Nanobody substitutions against a Polaribacter response regulator receiver domain-containing protein

Target sequence: MLQKKVKILLIENDEMEIFKFKRALSSKFSDFTIIFANNGKEALSILENCFPDIILLDLNMPDINGFDFLTNVKNLSQIKHIPIIVLTTSNNINDIKKCYKLGIAGYLLKSLNDEDYLIKINKIMKYWSVNDFIRK

Starting nanobody, numbered sequentially: QVQLQESGGGLVQAGGSLRLSCAASGSTISSYDVGWYRQAPGKEREFVAAILSSGGPVYRDSVKGRFTISRDNAKNTVYLQMNSLKPEDTAVYYCAAWEGTYPYFTVYWGQGTQVTVSS

Modelled complex:
């Protein structure tokens, strides 16, 4: 358990946001495996052969990939159990409600402040690092 | 595989400048994202700046405009030019290199170099 690496699928299309995530983990947590996908379609393709412990989803624009991804995952019996945490710039209550109706495990507002971003990532990782996962 | 050695730390008066060096051996650093963290006594290690293998620099907000990160691939070295230093910049500065992509990444750390800014 303590030596077990947590596998994270990060769905994010912006190289700088991906680096912010890498550096946030590097500040405190060294025992993670990160899998990257640039959109929901790529993420679903990865999920055919790779089973992460958690999914971090950047819900960027109303332009779909995030919400379509959530719908698709919840309809696939092999992966619907994987917790999905949304990291997004949207504080729109309708987006929050829609995501929770689709069964997400958390909804966190991304911060422009690097220090606050680090704190949020550390809290996510602290919580999930002590969780038990369904692993195939 | 990559080993990192920091140098260039020291004592400097507020308003002064220092240039830190991170010399790499064992691997070519040009394919790595490379950056700097710092840790003051009793504080957690915090990000300072990085230069991506694919692009330009990233800075912590509090050092933006005062610090400049650069890469010299011929010397396999990354530099942090630190200008307009303040007492709150006092810390041990660590070089970090991020190797890897999908599905894994690895971070390598140097041993650190002390920077002390006196008022």
């Amino acid at each position: 358990m303590l030596q077990k690496k947590v596998k994270i699928l990060l769905i994010e299309n912006d190289e700088m946001e991906i680096f912010k995530f890498k550096r946030a983990l590097s500040s405190k947590f060294s025992d993670f495996t990160i899998i990257f996908a640039n959109n929901g379609k790529e993420a679903l393709s990865i999920l055919e052969n790779c089973f992460p412990d958690i999914i971090l989803l950047d819900l960027n624009m109303p332009d779909i990939n995030g919400f379509d991804f959530l719908t698709n995952v919840k309809n696939l019996s092999q992966i619907k159990h994987i917790p999905i945490i949304v990291l997004t710039t949207s504080n729109n209550i309708n987006d929050i409600k829609k995501c929770y109706k689709l069964g997400i495990a958390g909804y966190l507002l991304k911060s422009l402040n690097d220090e606050d971003y680090l704190i949020k990532i550390n809290k996510i990782m602290k919580y999930w690092s002590v969780n038990d996962f369904i692993r195939k | 595989q990559v080993q990192l050695q920091e140098s260039g730390g020291g004592l400097v008066q507020a308003g002064g400048s220092l240039r830190l060096s991170c010399a790499a051996s064992g691997s070519t650093i040009s394919s790595y994202d490379v950056g700097w963290y710092r840790q003051a006594p009793g504080k957690e290690r915090e990000f300072v700046a990085a230069i991506l293998s694919s692009g330009g620099p990233v800075y912590r907000d509090s050092v933006k405009g005062r610090f400049t990160i650069s890469r010299d691939n011929a010397k396999n070295t990354v530099y942090l030019q630190m200008n307009s230093l303040k007492p709150e910049d006092t810390a041990v500065y660590y070089c970090a290199a991020w190797e890897g992509t999908y599905p894994y990444f690895t971070v390598y750390w140097g041993q650190g170099t002390q920077v002390t800014v006196s008022s």

None of these binders has been made or assayed, and all structures and outcomes are computed predictions.

The first mutant changes the binder's CDR3 loop: tyrosine 102 to glutamate, proline 103 to asparagine and phenylalanine 105 to isoleucine. It is predicted to stabilize the complex and becomes the template. Glu102 gives up the tyrosine's contacts with target Phe36 and Ile46. However, where proline only grazed the surface, Asn103 hydrogen-bonds to the target's Phe36 backbone and Glu42 and touches Ile46. Ile105 extends its packing from target Ile34 to Lys22, Phe29 and Phe36, and pairs backbones with Ile34. The loop appears better seated along the target strand, though no substitution can be credited alone.

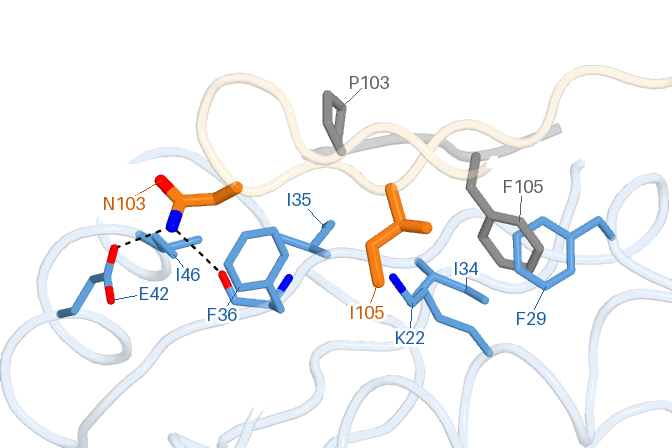
Phenylalanine 105 to isoleucine and proline 103 to asparagine (old side chains gray, new orange), with target Ile34, Phe36 and Glu42 (blue). Here and below, any dashes link polar atoms that lie close in one sampled model; the discussion ignores those that don't recur across predictions.

Combining serine 54 to asparagine, glycine 100 to phenylalanine and isoleucine 105 to methionine scores far below the template. No reliable pose emerges, so the cause is unclear, but the hydrogen bond from Ser54 in CDR2 to target Glu15 and the packing of Ile105 are both at stake.

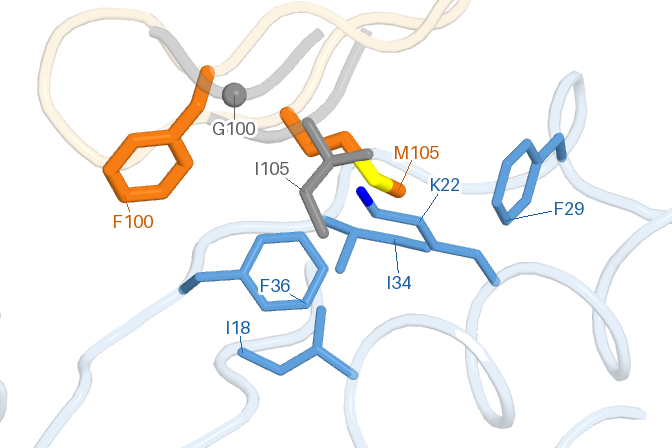
Isoleucine 105 to methionine and glycine 100 to phenylalanine, near target Phe29 and Phe36.

Leucine 52 to tryptophan, serine 54 to phenylalanine and tyrosine 104 to phenylalanine are together predicted to destabilize the complex severely. The binder's placement becomes uncertain. Large rings may not fit where Leu52 and Ser54 meet the target helix at Glu15, Met16 and Phe19.

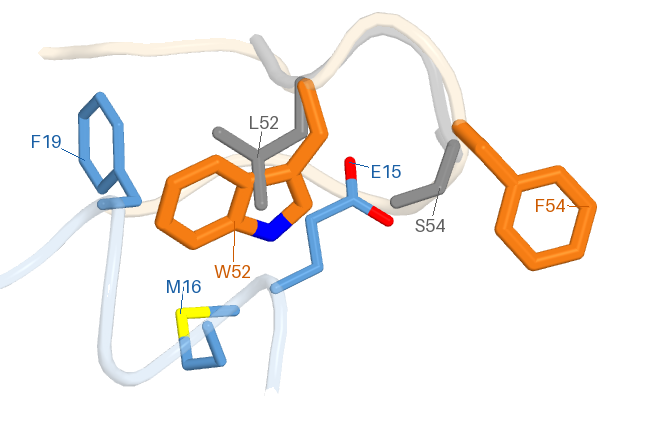
Leucine 52 to tryptophan and serine 54 to phenylalanine, overlaid on the template pose beside target Glu15, Met16 and Phe19.

Tryptophan 98 to tyrosine, in CDR3, scores below the template. The smaller ring still lies against target Phe19 and Lys22 and reaches Arg23, but loses the hydrogen bond to Ser26. The binder shifts, breaking the backbone pairing of its Asn103 with target Phe36.

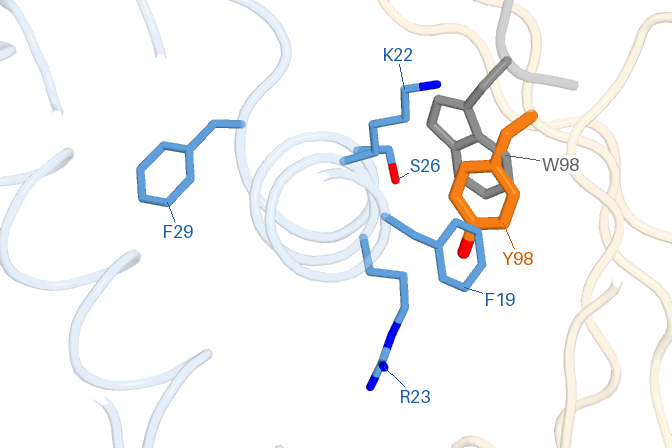
Tryptophan 98 to tyrosine, with target Phe19, Lys22, Arg23 and Ser26.

A large destabilization is predicted for serine 53 to threonine, valine 58 to isoleucine, asparagine 103 to alanine and valine 107 to isoleucine. The new contacts cannot be assigned, although alanine lacks the amide with which Asn103 can hydrogen-bond to the target.

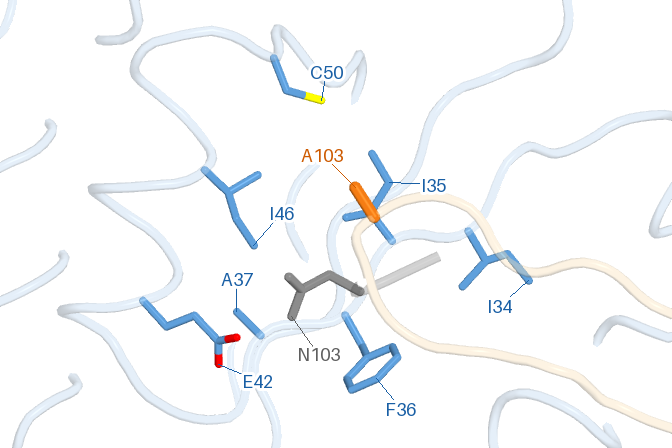
Asparagine 103 to alanine, overlaid on the template pose near target Phe36 and Glu42.

With serine 53 to histidine, tryptophan 98 to glutamine and asparagine 103 to tyrosine, the mutant scores far below the template and has no dependable pose. Removing both the broad Trp98 ring and the Asn103 amide plausibly loosens the modelled hold on helix and strand at once.

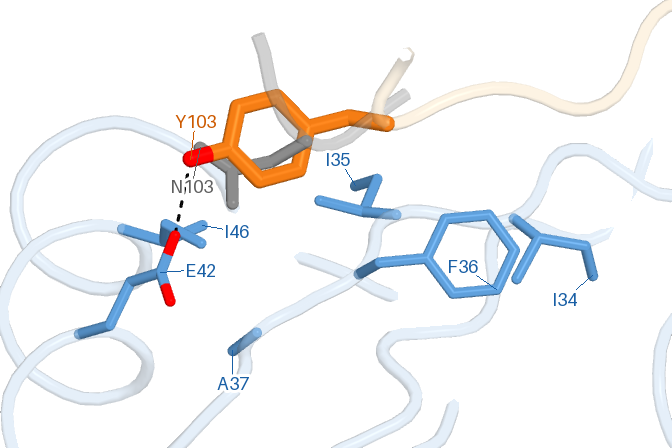
Asparagine 103 to tyrosine, near target Phe36, Glu42 and Ile46.

Serine 53 to threonine, valine 58 to isoleucine, asparagine 103 to proline and tyrosine 104 to threonine are predicted to destabilize the complex greatly. The geometry is unresolved, but the mutant lacks both the Asn103 amide and the ring that covers target Thr33 and Ile35.

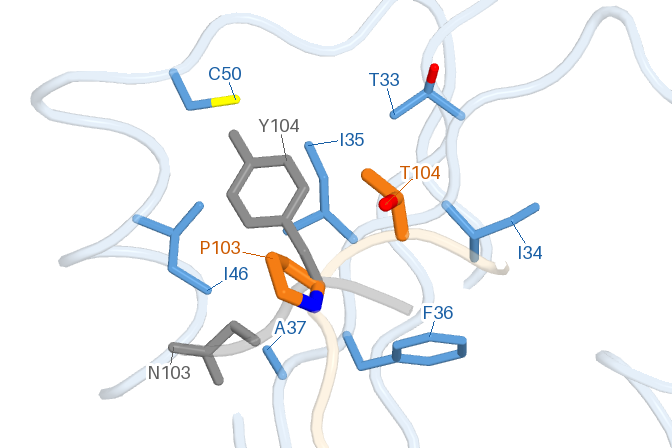
Asparagine 103 to proline and tyrosine 104 to threonine, along target Thr33 to Phe36.

On its own, tyrosine 104 to arginine scores below the template. Arginine keeps contact with target Thr33 but not Ile35, and neighboring Asn103 loses hydrogen bonds to target Phe36 and Glu42. A flexible, charged side chain may support this loop less well.

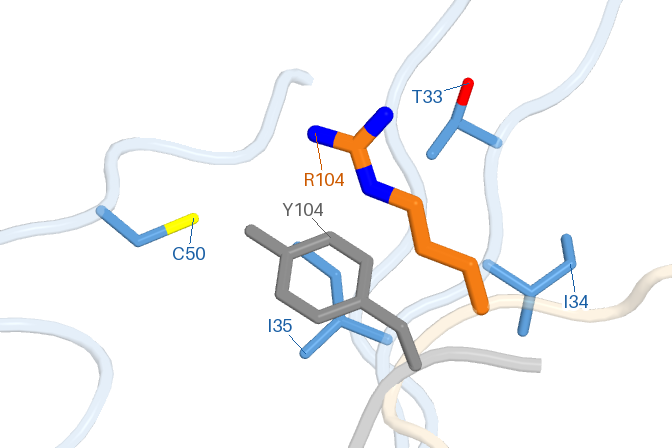
Tyrosine 104 to arginine, beside target Thr33 and Ile35.

A mutant carrying threonine 101 to valine, asparagine 103 to proline, tyrosine 104 to threonine and valine 107 to threonine scores far below the template. Its pose is too uncertain to interpret. Besides altering the strand contacts, it introduces a hydroxyl where Val107 meets hydrophobic target Phe29.

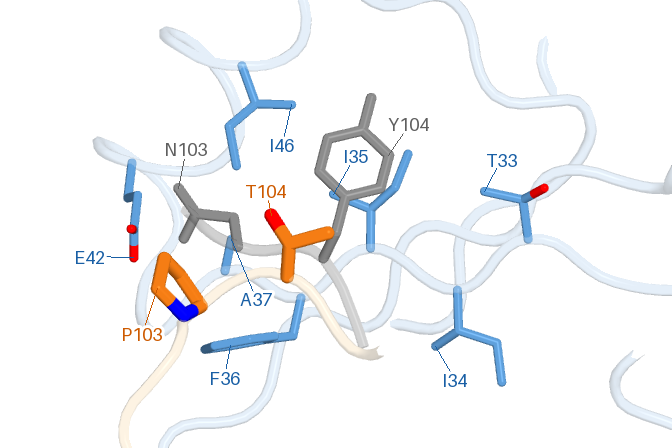
Asparagine 103 to proline and tyrosine 104 to threonine, overlaid on the template pose near target Ile35 and Phe36.

Serine 54 to tyrosine, asparagine 103 to valine, tyrosine 104 to valine and isoleucine 105 to glutamate are predicted to destabilize the complex sharply. No credible arrangement is found. One likely cost is placing a charge where Ile105 sits among target Phe29, Ile34 and Phe36.

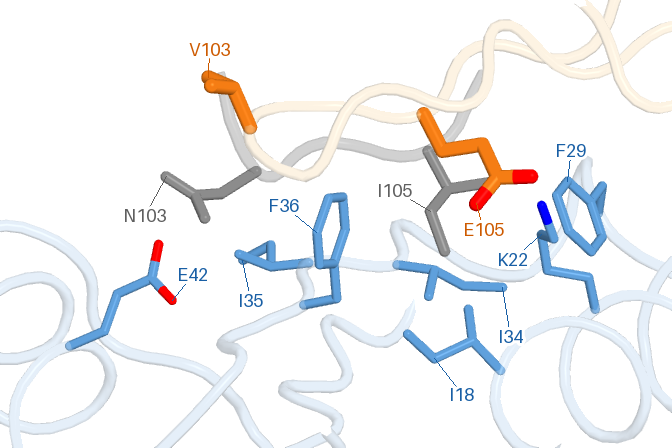
Asparagine 103 to valine and isoleucine 105 to glutamate, overlaid on the template pose near target Phe29, Ile34 and Phe36.

Changing serine 54 to asparagine, tryptophan 98 to tyrosine, asparagine 103 to arginine and valine 107 to tryptophan also scores far below the template. Tyr98 is already unfavorable alone, and added bulk at 103 and 107 may crowd the interface, though no trustworthy pose confirms this.

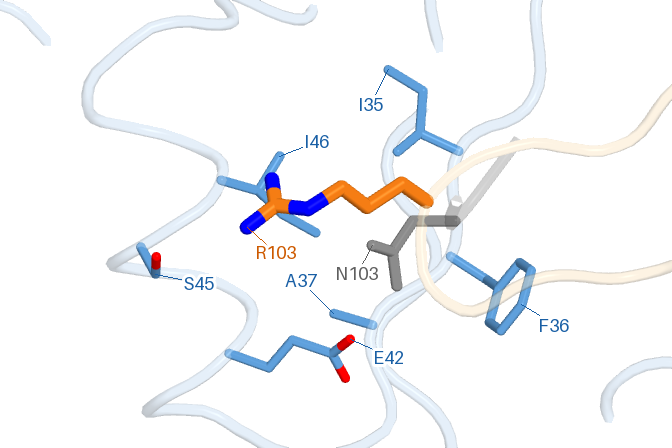
Asparagine 103 to arginine, overlaid on the template pose near target Glu42 and Ile46.

Serine 31 to alanine, tryptophan 98 to tyrosine, glycine 100 to phenylalanine and asparagine 103 to proline leave predicted stability about unchanged, and the template is retained. In a shifted pose, Phe100 rests on target Ile34 and Phe36, while Pro103 pairs backbones with Ile34. Ala31 makes no lasting contact. The added packing at 100 may offset the cost of Tyr98.

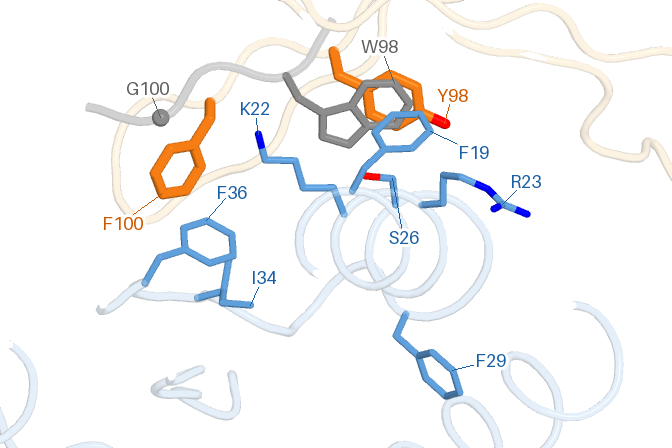
Tryptophan 98 to tyrosine and glycine 100 to phenylalanine, with target Phe19, Ile34 and Phe36.

Glycine 56 to asparagine, proline 57 to threonine, valine 58 to aspartate and tyrosine 104 to isoleucine together score above the template and are carried forward. In CDR2, Asn56 gains a hydrogen bond to target Glu15, and Thr57 brushes Met16. Asp58 keeps target Met16 but leaves Phe19 and approaches the like-charged Asp114. The pose shifts, Ile104 makes little contact, and Asn103 loses its backbone pairing. These mixed changes do not readily explain the gain.

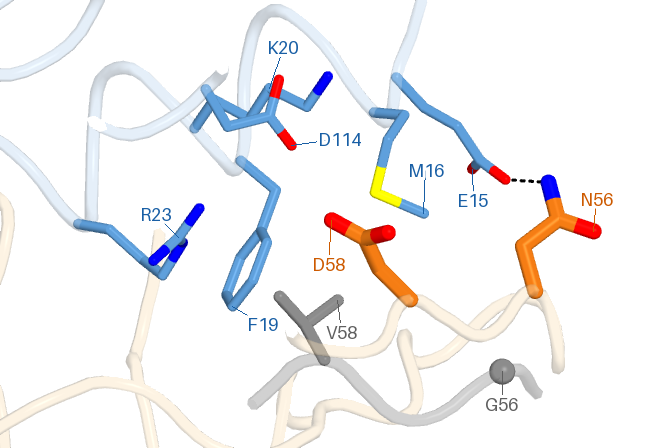
Valine 58 to aspartate and glycine 56 to asparagine, with target Glu15, Met16, Arg23 and Asp114.

Against this new template, leucine 52 to phenylalanine, asparagine 56 to arginine, tryptophan 98 to glutamine and asparagine 103 to tryptophan are predicted to be strongly destabilizing. The binder cannot be placed reliably, perhaps because Leu52 and Trp98, which both cover target Phe19, are replaced together.

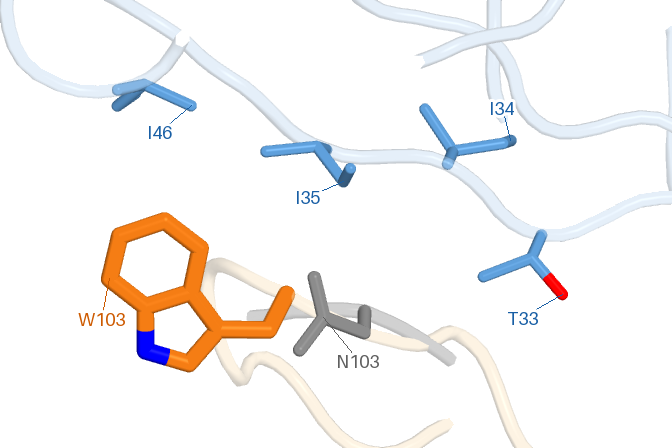
Asparagine 103 to tryptophan, near target Thr33, Ile34 and Ile35.

Glycine 100 to leucine is predicted to stabilize the complex and enters the template. Glycine only skims target Lys22, whereas leucine supplies a hydrophobic side chain against Phe36. The binder's framework also gains contacts, Tyr37 with target Ser26 and Phe47 with Phe19. In this model Asn103 again hydrogen-bonds to the strand, and Asp58 forms a salt bridge with target Arg23.

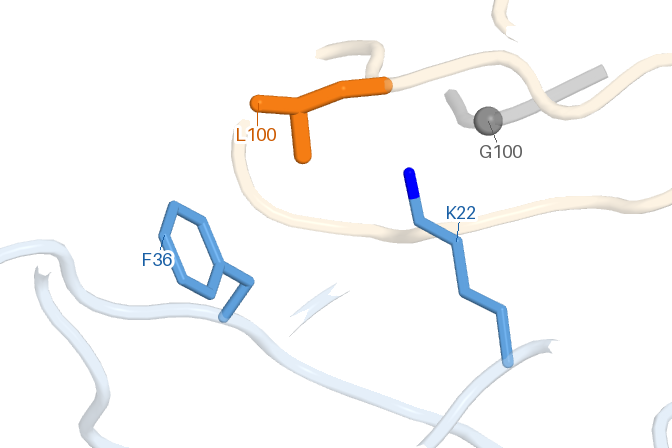
Glycine 100 to leucine, with target Lys22 and Phe36.

The combination of serine 31 to threonine, valine 34 to methionine, asparagine 103 to alanine and isoleucine 104 to glycine scores below the template. Neither CDR1 position engages the target steadily. The binder shifts, and Ala103 trades the hydrogen bonds with target Phe36 and Glu42 for a backbone bond to Lys5. Glycine may also make the loop too flexible.

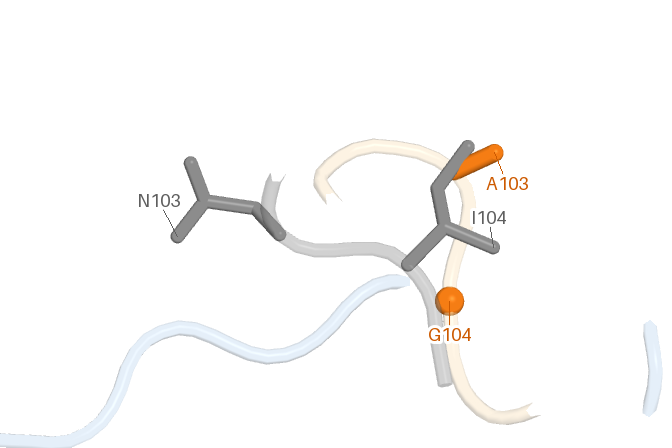
Asparagine 103 to alanine and isoleucine 104 to glycine, with the old binder overlaid on the new pose.

Aspartate 58 to isoleucine, threonine 101 to valine and asparagine 103 to proline score about level with the template and are not adopted. Ile58 exchanges the salt bridge to target Arg23 for packing against Phe19, and Val101 makes no steady contact. Pro103 loses the bond to target Glu42 but keeps the backbone pairing with Phe36 and touches Ile35 and Ile46. Nonpolar contacts appear to compensate for polar ones.

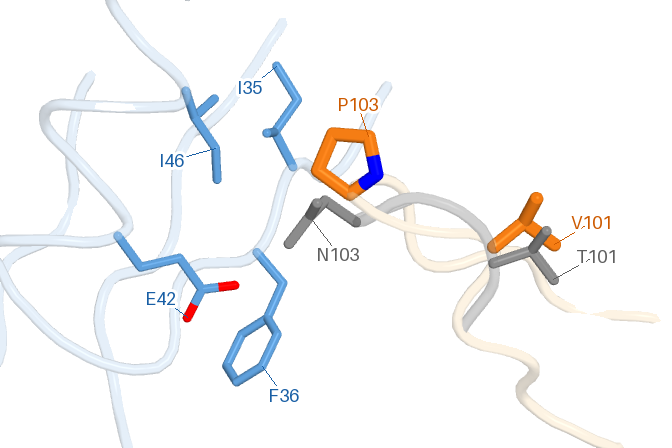
Asparagine 103 to proline and threonine 101 to valine, with target Ile35, Phe36 and Ile46.

The best design overall is the Leu100 mutant, which also retains Asn56, Thr57, Asp58, Glu102, Asn103, Ile104 and Ile105. It scores far above the starting nanobody, and its interface is predicted with confidence.

Final sequence: QVQLQESGGGLVQAGGSLRLSCAASGSTISSYDVGWYRQAPGKEREFVAAILSSGNTDYRDSVKGRFTISRDNAKNTVYLQMNSLKPEDTAVYYCAAWELTENIITVYWGQGTQVTVSS

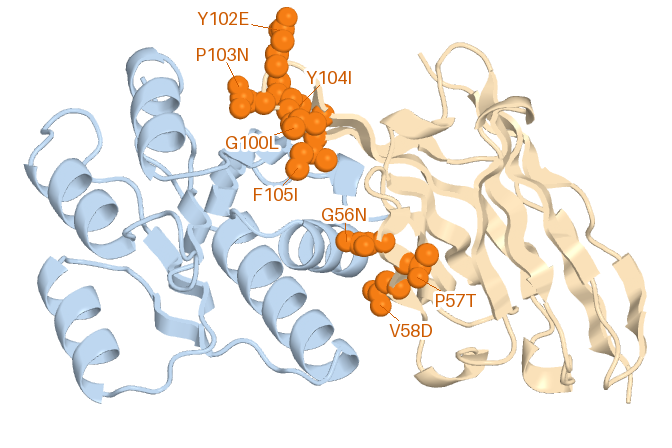
The final complex, with the target pale blue, the binder pale orange and side chains that differ from the start as orange spheres.

The predictions favor a binder that covers the target's Phe19 helix while pairing backbones with its Ile34 to Phe36 strand. On the helix, hydrophobic binder residues Phe47, Ala50, Leu52 and Trp98 surround Phe19, with tryptophan preferred to tyrosine at 98. Around them, Asp33 pairs with target Lys22, the small Ser54 hydrogen-bonds to Glu15, and position 58 accepts either aspartate or a branched hydrophobic residue. Toward the strand, aliphatic side chains at binder positions 100, 105 and 107 suit the patch formed by target Phe29 and Phe36. Binder position 103 favors asparagine, with proline tolerated in some combinations that preserve backbone pairing. The predictions disfavor arginine at 104 and, on evidence from combined substitutions only, aromatic rings at 52 and 54, glutamine at 98, alanine or bulky residues at 103, and a negative charge at 105.